Design review of a minibinder against a CMD domain-containing protein from Zwartia

Target sequence: MTNPPASAPQQDTLDRILGLTPGSLAFETRHQRAKVVDATQASEDLLLGAPIEGLPMSDRLLVALLACALTPSPELSAEYARRLHALNVPASLIESVSQGMIEQIQDTRLKQILSFTNTLITEPIKADKQALLTLQASGLTTPQITALAQLIAFVSYQVRVSAGLKALKTFGAQS

Starting binder, 68 residues: DEDELLEKLYKLLKIKAKEYGISDEKFEAIWDFYKNNFEPYLEFDDSEDSIKLFADDLALSFKVLANL

Structure prediction before any mutation:
Amino acid sequence: MTNPPASAPQQDTLDRILGLTPGSLAFETRHQRAKVVDATQASEDLLLGAPIEGLPMSDRLLVALLACALTPSPELSAEYARRLHALNVPASLIESVSQGMIEQIQDTRLKQILSFTNTLITEPIKADKQALLTLQASGLTTPQITALAQLIAFVSYQVRVSAGLKALKTFGAQS
Amino acid sequence: DEDELLEKLYKLLKIKAKEYGISDEKFEAIWDFYKNNFEPYLEFDDSEDSIKLFADDLALSFKVLANL
């Protein structure tokens, strides 16, 4: 079986990719804030699981993968690359984006989306009106640009949570 | 609690908004939208440093919204 059943409860992404198991210190500590844990997964499900008009899942996963390359997070990079492979996104594109390399991308609209992602993460001052006009000229609507900004902010947060959980897991293994 | 978190977030986001050149008027409009739609999802401790990092991430979306 290559995919979990669509109706089954999805294992929390961070629990799965970080190997947090019930009964371990890291898992039990994380899940003391159950509402917060659920909200984090619900945000991922909305931004990277539900349909968004004009923003194909492959584009959103490439944005997430680039964000993980720039921050960085090896575990989240591997997970988003896995999802991209499952969508049959070309391996060369996945590899380039995972290395933060977007200059050779042929699709102009995708290249502009990923260039904006890079700018917002690494040089947020430059994500100004002109940068947004360039995105709009590529055919993105205001709701789509809003969704991209929310996605980029969410993945940046998710990377920080992942790093904190790795540290907690390491502490639990030493004791 | 949630009200104390929102107050801390407001203050930290306002500092970032000034750094990003967001007018007070636009900032308050975006904050009102966020406050009315905020869900508490902070998965790190409530330390000042952790709240600041969360505010920095959230400020990226404020920067975009202010320029739309």

The site is mostly helical. On the target, F116, L120, P124, I125, L132, I145 and A149 offer a largely nonpolar surface, which the end of the binder's third helix and its tail cover with L60, K63, V64, N67 and L68. The earlier part of that helix, including L53, F54 and D57, faces target S156, Y157 and R160. A binder loop carrying Y41, L42, E43 and D46 lies along the target stretch from R30 to T40, and Y20 of the binder's first helix rests against target P124 and I125. All structures here, and every gain, loss or tie, come from computation rather than measurement. Mutations always refer to the binder, and each step is made on the running best and compared with it.

Step 1 is E43D/D57G, and with this pair the binder's engagement with the target will likely be preserved. Binder E43 has a salt bridge to target R30, hydrogen bonds to T40 and Y157, and contact with nearby valines, whereas D43 only grazes target K35, V36 and A39. G57 gives up the aspartate's salt bridge to target R160 and its hydrogen bond to the Y157 backbone. A tie after such losses suggests that these polar contacts are dispensable, or that one mutation offsets the other. The starting design remains the running best.

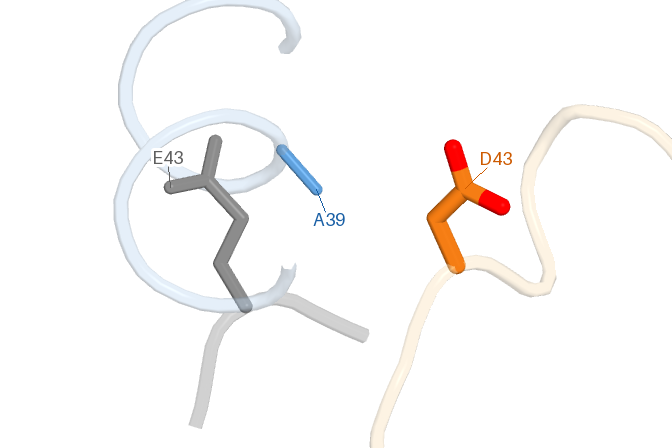
E43D near target A39, with the old binder laid onto the new pose; the old side chain is gray, the new one orange and the target's residues blue. Dashes in these pictures mark polar contacts in a single prediction; some don't hold up in repeat predictions, and the text doesn't count them.

Step 2 tries D57R, and its predicted effect is to weaken binding greatly. The variant cannot be placed on the target with confidence. Arginine puts a long, positive side chain where the aspartate pairs with target R160, so both repulsion and crowding are plausible causes. The mutation is dropped.

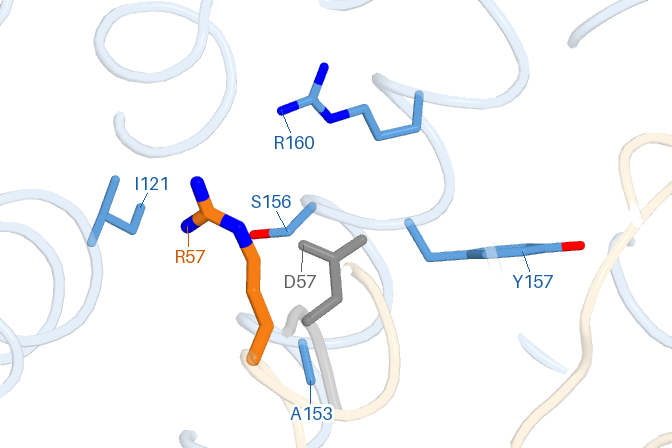
D57R with target A153, S156, Y157 and R160.

In step 3, a binder that includes L42R/F44M/L60W is expected to fall far short of the running best. No reliable bound structure emerges. Binder L60 sits against target L120 and P124, where tryptophan may be too bulky, and R42 adds positive charge to a position whose backbone bonds to target R33. F44 has only a marginal contact to lose. The damage cannot be assigned to any one of the three, and none is kept.

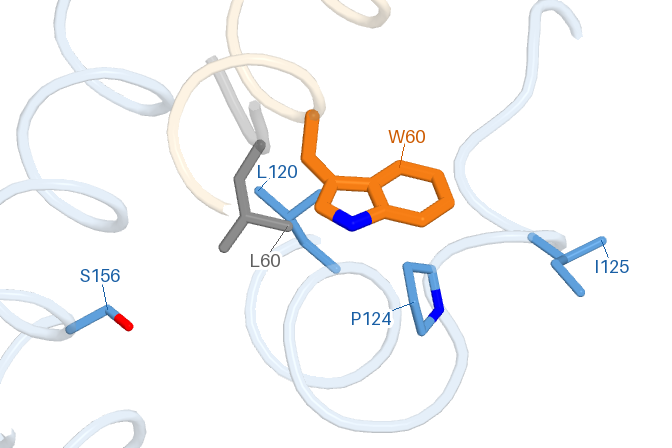
L60W with target L120, P124, I125 and S156.

If the binder takes on E43V in step 4, its engagement will likely be impaired. The model leaves the bound position uncertain. Valine might seem to suit target V36, V37 and V161, but its side chain can form neither the glutamate's salt bridge to R30 nor its hydrogen bond to T40. This position may need a polar group, and E43 stays.

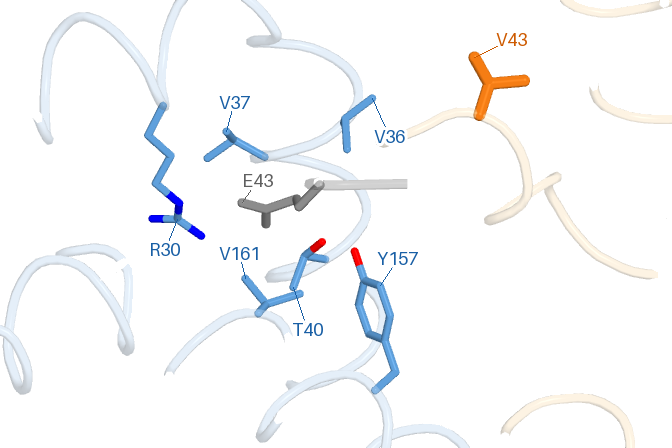
E43V laid onto the earlier design's pose, with target R30, V36, V37, T40, Y157 and V161.

Step 5 brings E39Q/F54H/L68M, which is predicted to leave binding about as it is. Binder position 39 is peripheral with either side chain, and H54 lies against target Y157 as the phenylalanine does. M68 keeps contact with target T142 and I145 but not L132, and the backbone bond from binder L42 to target R33 disappears. Replacing a ring with a ring and one nonpolar chain with another appears tolerable, but the running best is unchanged.

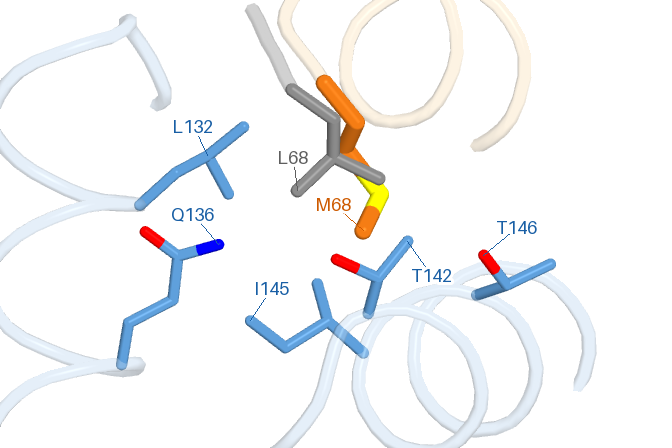
L68M with target L132, Q136, T142, I145 and T146.

With Y20F/D57L included in step 6, the binder is expected to underperform the running best by a wide margin. There is no dependable complex to inspect. F20 keeps the ring that meets target P124 and I125 but lacks the hydroxyl, while L57 sets a bulkier, nonpolar group beside target S156 and R160. The arginine result makes crowding at 57 a reasonable suspicion, though Y20F may contribute. Both are discarded.

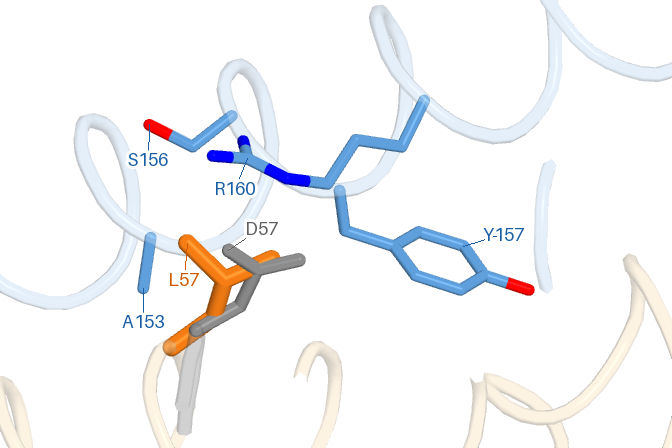
D57L with target A153, S156, Y157 and R160.

Step 7 introduces E19L, which will likely impair engagement. The variant has no well-defined placement on the target. Binder E19 only brushes target I125, so the contacts do not explain the loss, and the glutamate is retained.

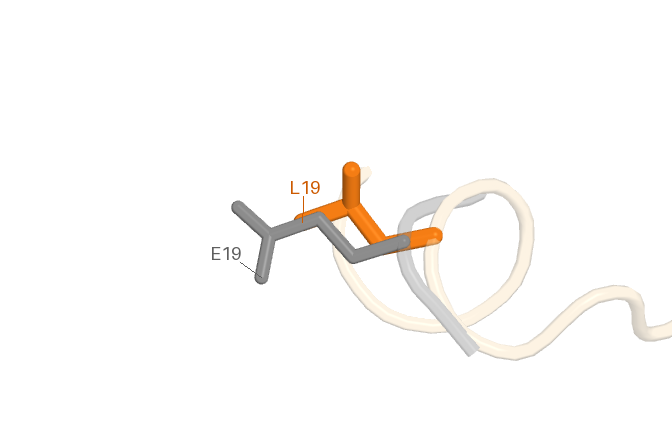
E19L, with no target residue close enough to be drawn.

Step 8 combines Y41F/E43D/S61E, and the predicted effect is to strengthen binding. F41 keeps contact with target V36 but loses the tyrosine's contacts with A39 and Y157. The shorter D43 this time retains the salt bridge to target R30 and the hydrogen bonds to T40 and Y157. Position 61 trades the serine's contact with target A149 for a glutamate that reaches the polar Q150. Elsewhere, binder D57 gains a hydrogen bond to target S156 and binder K63 gains one to the I125 backbone, while Y20 loses touch with I125. The loop and helix may be seating better together, but no mutation can be credited alone. All three enter the new running best.

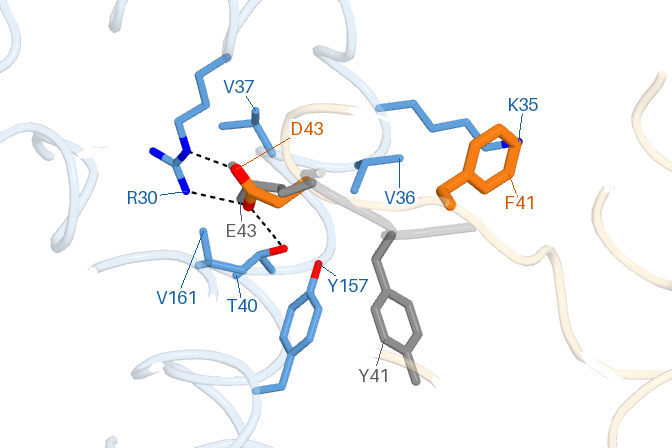
E43D and Y41F with target R30, K35, V36, V37, T40, Y157 and V161.

In step 9, a binder carrying D43E/L60I is expected to trail the running best badly. The restored glutamate still engages target R30 and T40 and regains V36 and V37, but lacks the backbone bond to Y157. I60 holds target L120 and exchanges P124 for A153. Binder K63 also loses its bond to target I125, and binder V64 loses F116. Isoleucine branches close to the backbone and may disturb the helix's fit on the nonpolar surface, although the pair does not separate this from the loop change. Neither is adopted.

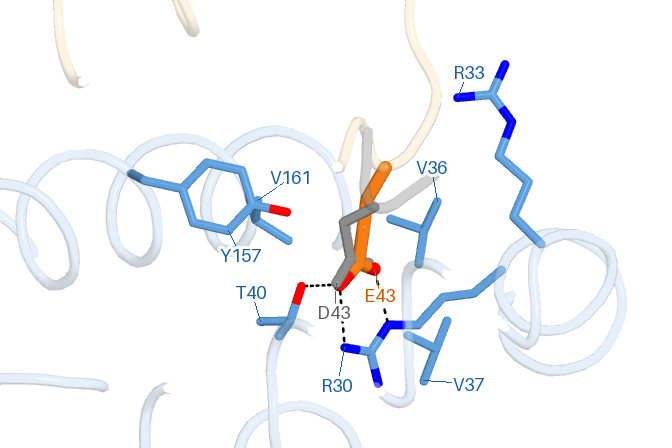
D43E with target R30, R33, V36, V37, T40, Y157 and V161.

If the binder takes on L53T/D57A in step 10, its engagement will likely be enhanced. T53 keeps the leucine's contact with target R160 and adds Y157. A57 surrenders the salt bridge to R160 and the hydrogen bonds to S156 and Y157, yet still nestles against those last two residues. Further along, binder K63 now touches target L120. Smaller side chains may let the helix settle more comfortably, and alanine both favors a helix and avoids the cost of stripping water from a charge. The gain belongs to the pair, which joins the running best.

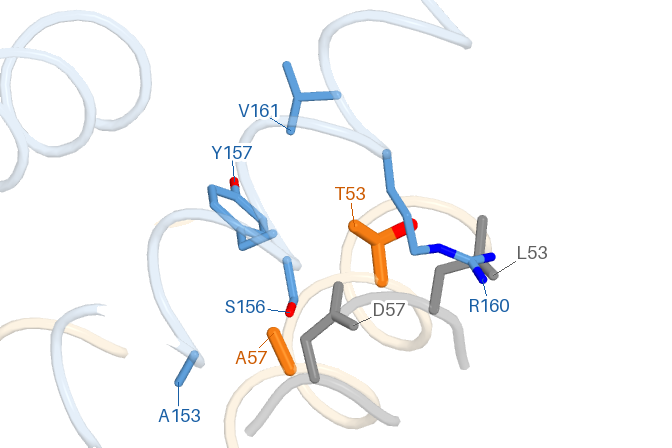
D57A and L53T with target A153, S156, Y157, R160 and V161.

Step 11 is A57E, and it is predicted to weaken binding sharply. The glutamate restores a salt bridge to target R160 and keeps contact with S156 and Y157. Binder L65 picks up target T146, but K63 loses L120. Since glutamate and arginine each fare badly despite opposite charges, size is the likelier constraint. That reading also fits the leucine variant and the tolerance of glycine, alanine and aspartate. A57 stays.

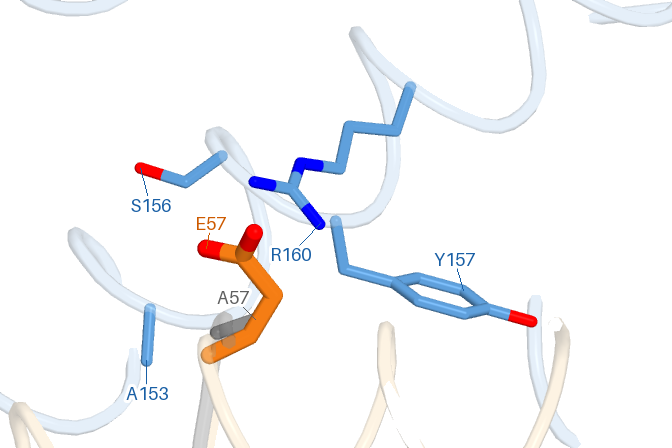
A57E with target A153, S156, Y157 and R160.

With S50Q in step 12, the binder is expected to outbind the running best. Serine at this position in the third helix has no consistent partner, whereas glutamine reaches target R33, which also forms a salt bridge with binder D46. A longer, uncharged polar side chain can plausibly lie along the arginine without repelling it. As the only mutation, S50Q earns the credit and is carried into the running best.

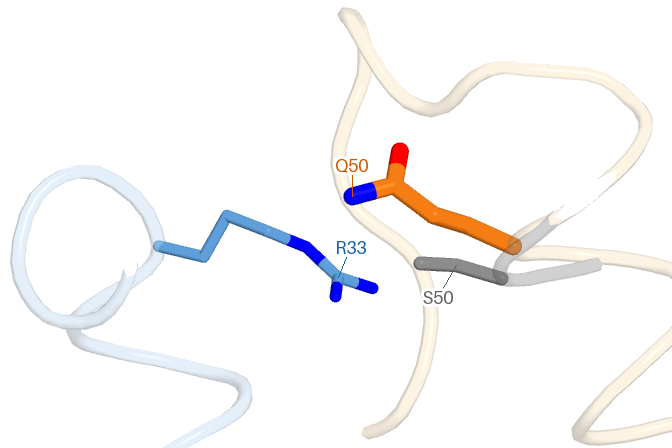
S50Q with target R33.

Step 13 applies F38Y/P40D/N67L, and engagement will likely be impaired. Binder position 38 stays off the interface, and D40 loses the proline's faint contacts with target K35, V36 and A39. L67 remains against target D128 and L132 and bonds to K129 through its own backbone, but cannot make the asparagine's side-chain bond to the K129 backbone. Binder K63 loses its bond to target I125. The loop, which in the running best now meets target K35 through the L42 backbone and R33 through D43, loses both contacts. Removing the proline may loosen it, though three mutations leave the cause open. The set is rejected.

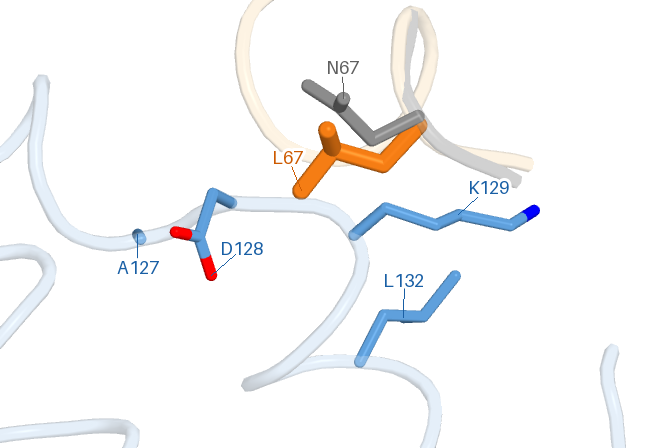
N67L with target A127, D128, K129 and L132.

Step 14 tests E39K, which is predicted to leave binding essentially unchanged. Glutamate and lysine both merely skim target K35. Indifference to a charge reversal suggests that this binder position mostly faces solvent. The running best keeps E39.

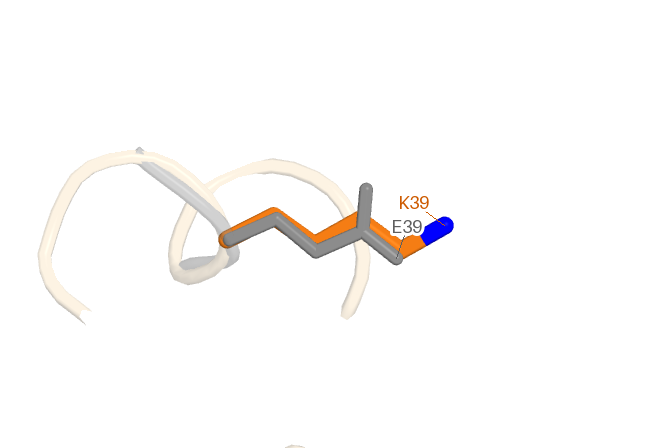
E39K, with no target residue close enough to be drawn.

In step 15, a binder that includes E28D/N67L is expected to track the running best closely. Binder position 28 does not engage the target in either form. L67 again stays against target D128 and L132 without the side-chain bond to K129, while binder K63 loses its bond to I125 and V64 loses L132. The tie suggests that leucine is tolerated at 67 and points toward F38Y or P40D for the loss in step 13. Neither mutation is carried forward.

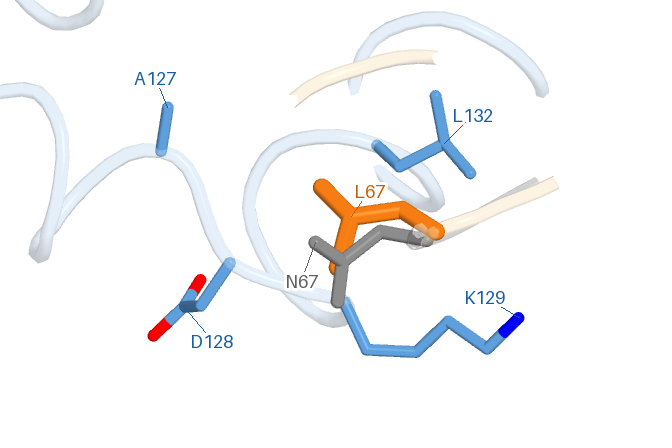
N67L, here made alongside E28D, with target A127, D128, K129 and L132.

If the binder takes on Y20N in step 16, its engagement will likely be severely impaired. The prediction settles on no trustworthy binding arrangement. The tyrosine ring rests against target P124, a favorable kind of pairing that a small amide cannot reproduce, and it may also support the binder's own fold. Y20 is kept.

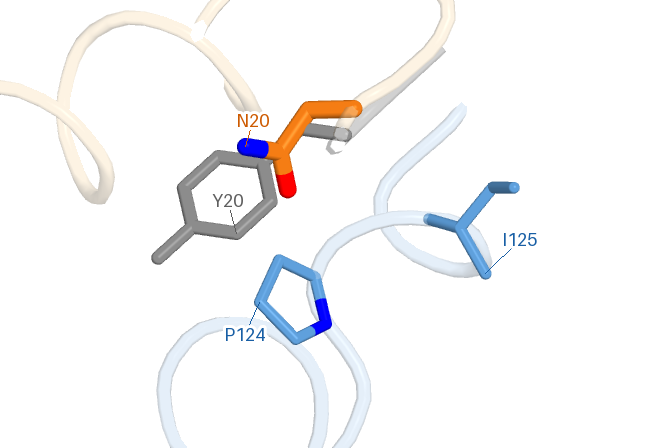
Y20N laid onto the earlier design's pose, with target P124 and I125.

Step 17 makes D43V, and the predicted effect is a large weakening of binding. The aspartate lies against target R33, while valine manages only a glancing contact with V36. Binder F41 loses target A39 and the L42 backbone loses K35. New hydrogen bonds from binder E61 to target Q150 and from the L68 backbone to K129 do not compensate. As in step 4, an acidic residue seems to hold the loop better beside this arginine-bearing stretch of the target. D43 remains.

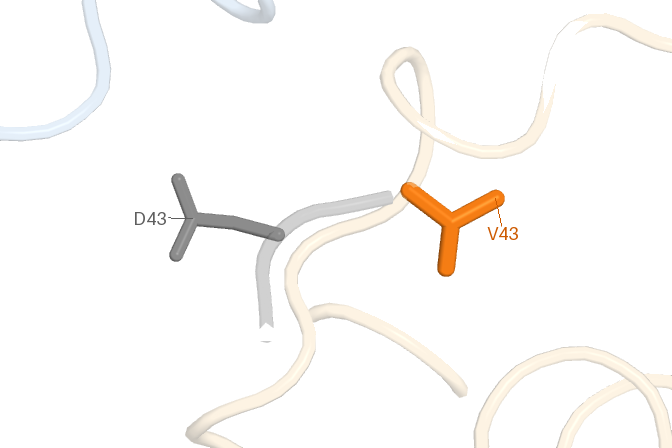
D43V, with the old binder laid onto the new pose and no target residue close enough to be drawn.

With P40R in step 18, the binder is expected to underperform the running best. Arginine finds no lasting partner and gives up the proline's light contacts with target K35, V36 and A39. Those seem too slight to explain the loss. Because variants with an acid and with a base here both decline, proline's restraint on the loop backbone is a likelier explanation than charge. The mutation is not kept.

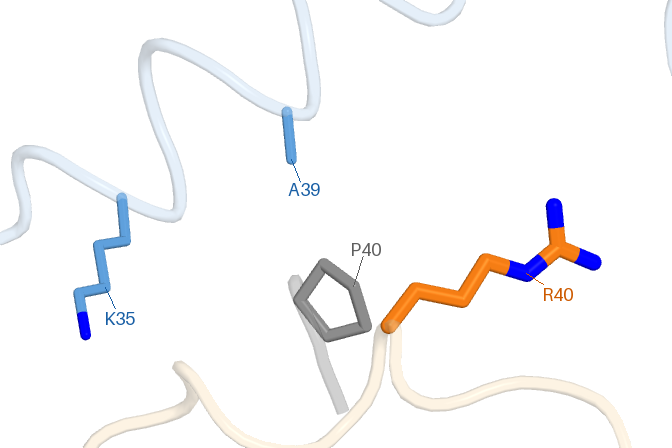
P40R with target K35 and A39.

The best design overall is the one from step 12, which carries Y41F/E43D/S50Q/L53T/D57A/S61E. It is predicted to bind far better than the starting design, and its modelled interface is confident.

Final binder sequence: DEDELLEKLYKLLKIKAKEYGISDEKFEAIWDFYKNNFEPFLDFDDSEDQIKTFADALALEFKVLANL

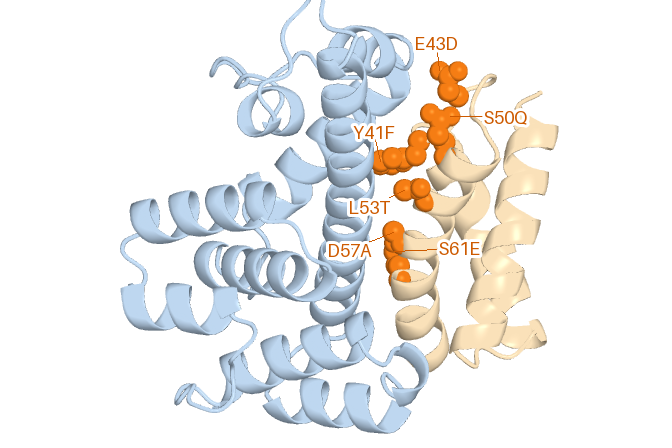
The whole final complex, with the target in pale blue, the binder in pale orange and the side chains that differ from the start as orange spheres.

For this target, the predictions favor a helix that covers the nonpolar surface and stays compact opposite S156, Y157 and R160. On the binder, that means alanine at 57 together with threonine at 53, and a ring at 54 against target Y157. Long side chains at 57 are best avoided, even one that forms a salt bridge. Binder L60, V64 and L68 supply the nonpolar cover from target L120 and P124 across to L132 and I145, with K63 bonded to the I125 backbone and N67 to that of K129. Tryptophan and isoleucine at 60 are suspect, though each appears only with other mutations, and tyrosine at 20 is favored over a small polar residue against target P124.

Around target R33, the predictions favor acidic and polar partners, namely binder D43, D46 and Q50, and disfavor valine at 43. They also support keeping proline at 40 and, for reasons the contacts do not reveal, glutamate at 19. Binder F41, against target A39 and Y157, and E61, against Q150, are supported only as a group with D43. Binder positions 28, 39, 54, 67 and 68 appear to accept the substitutions tried, with no predicted gain in binding.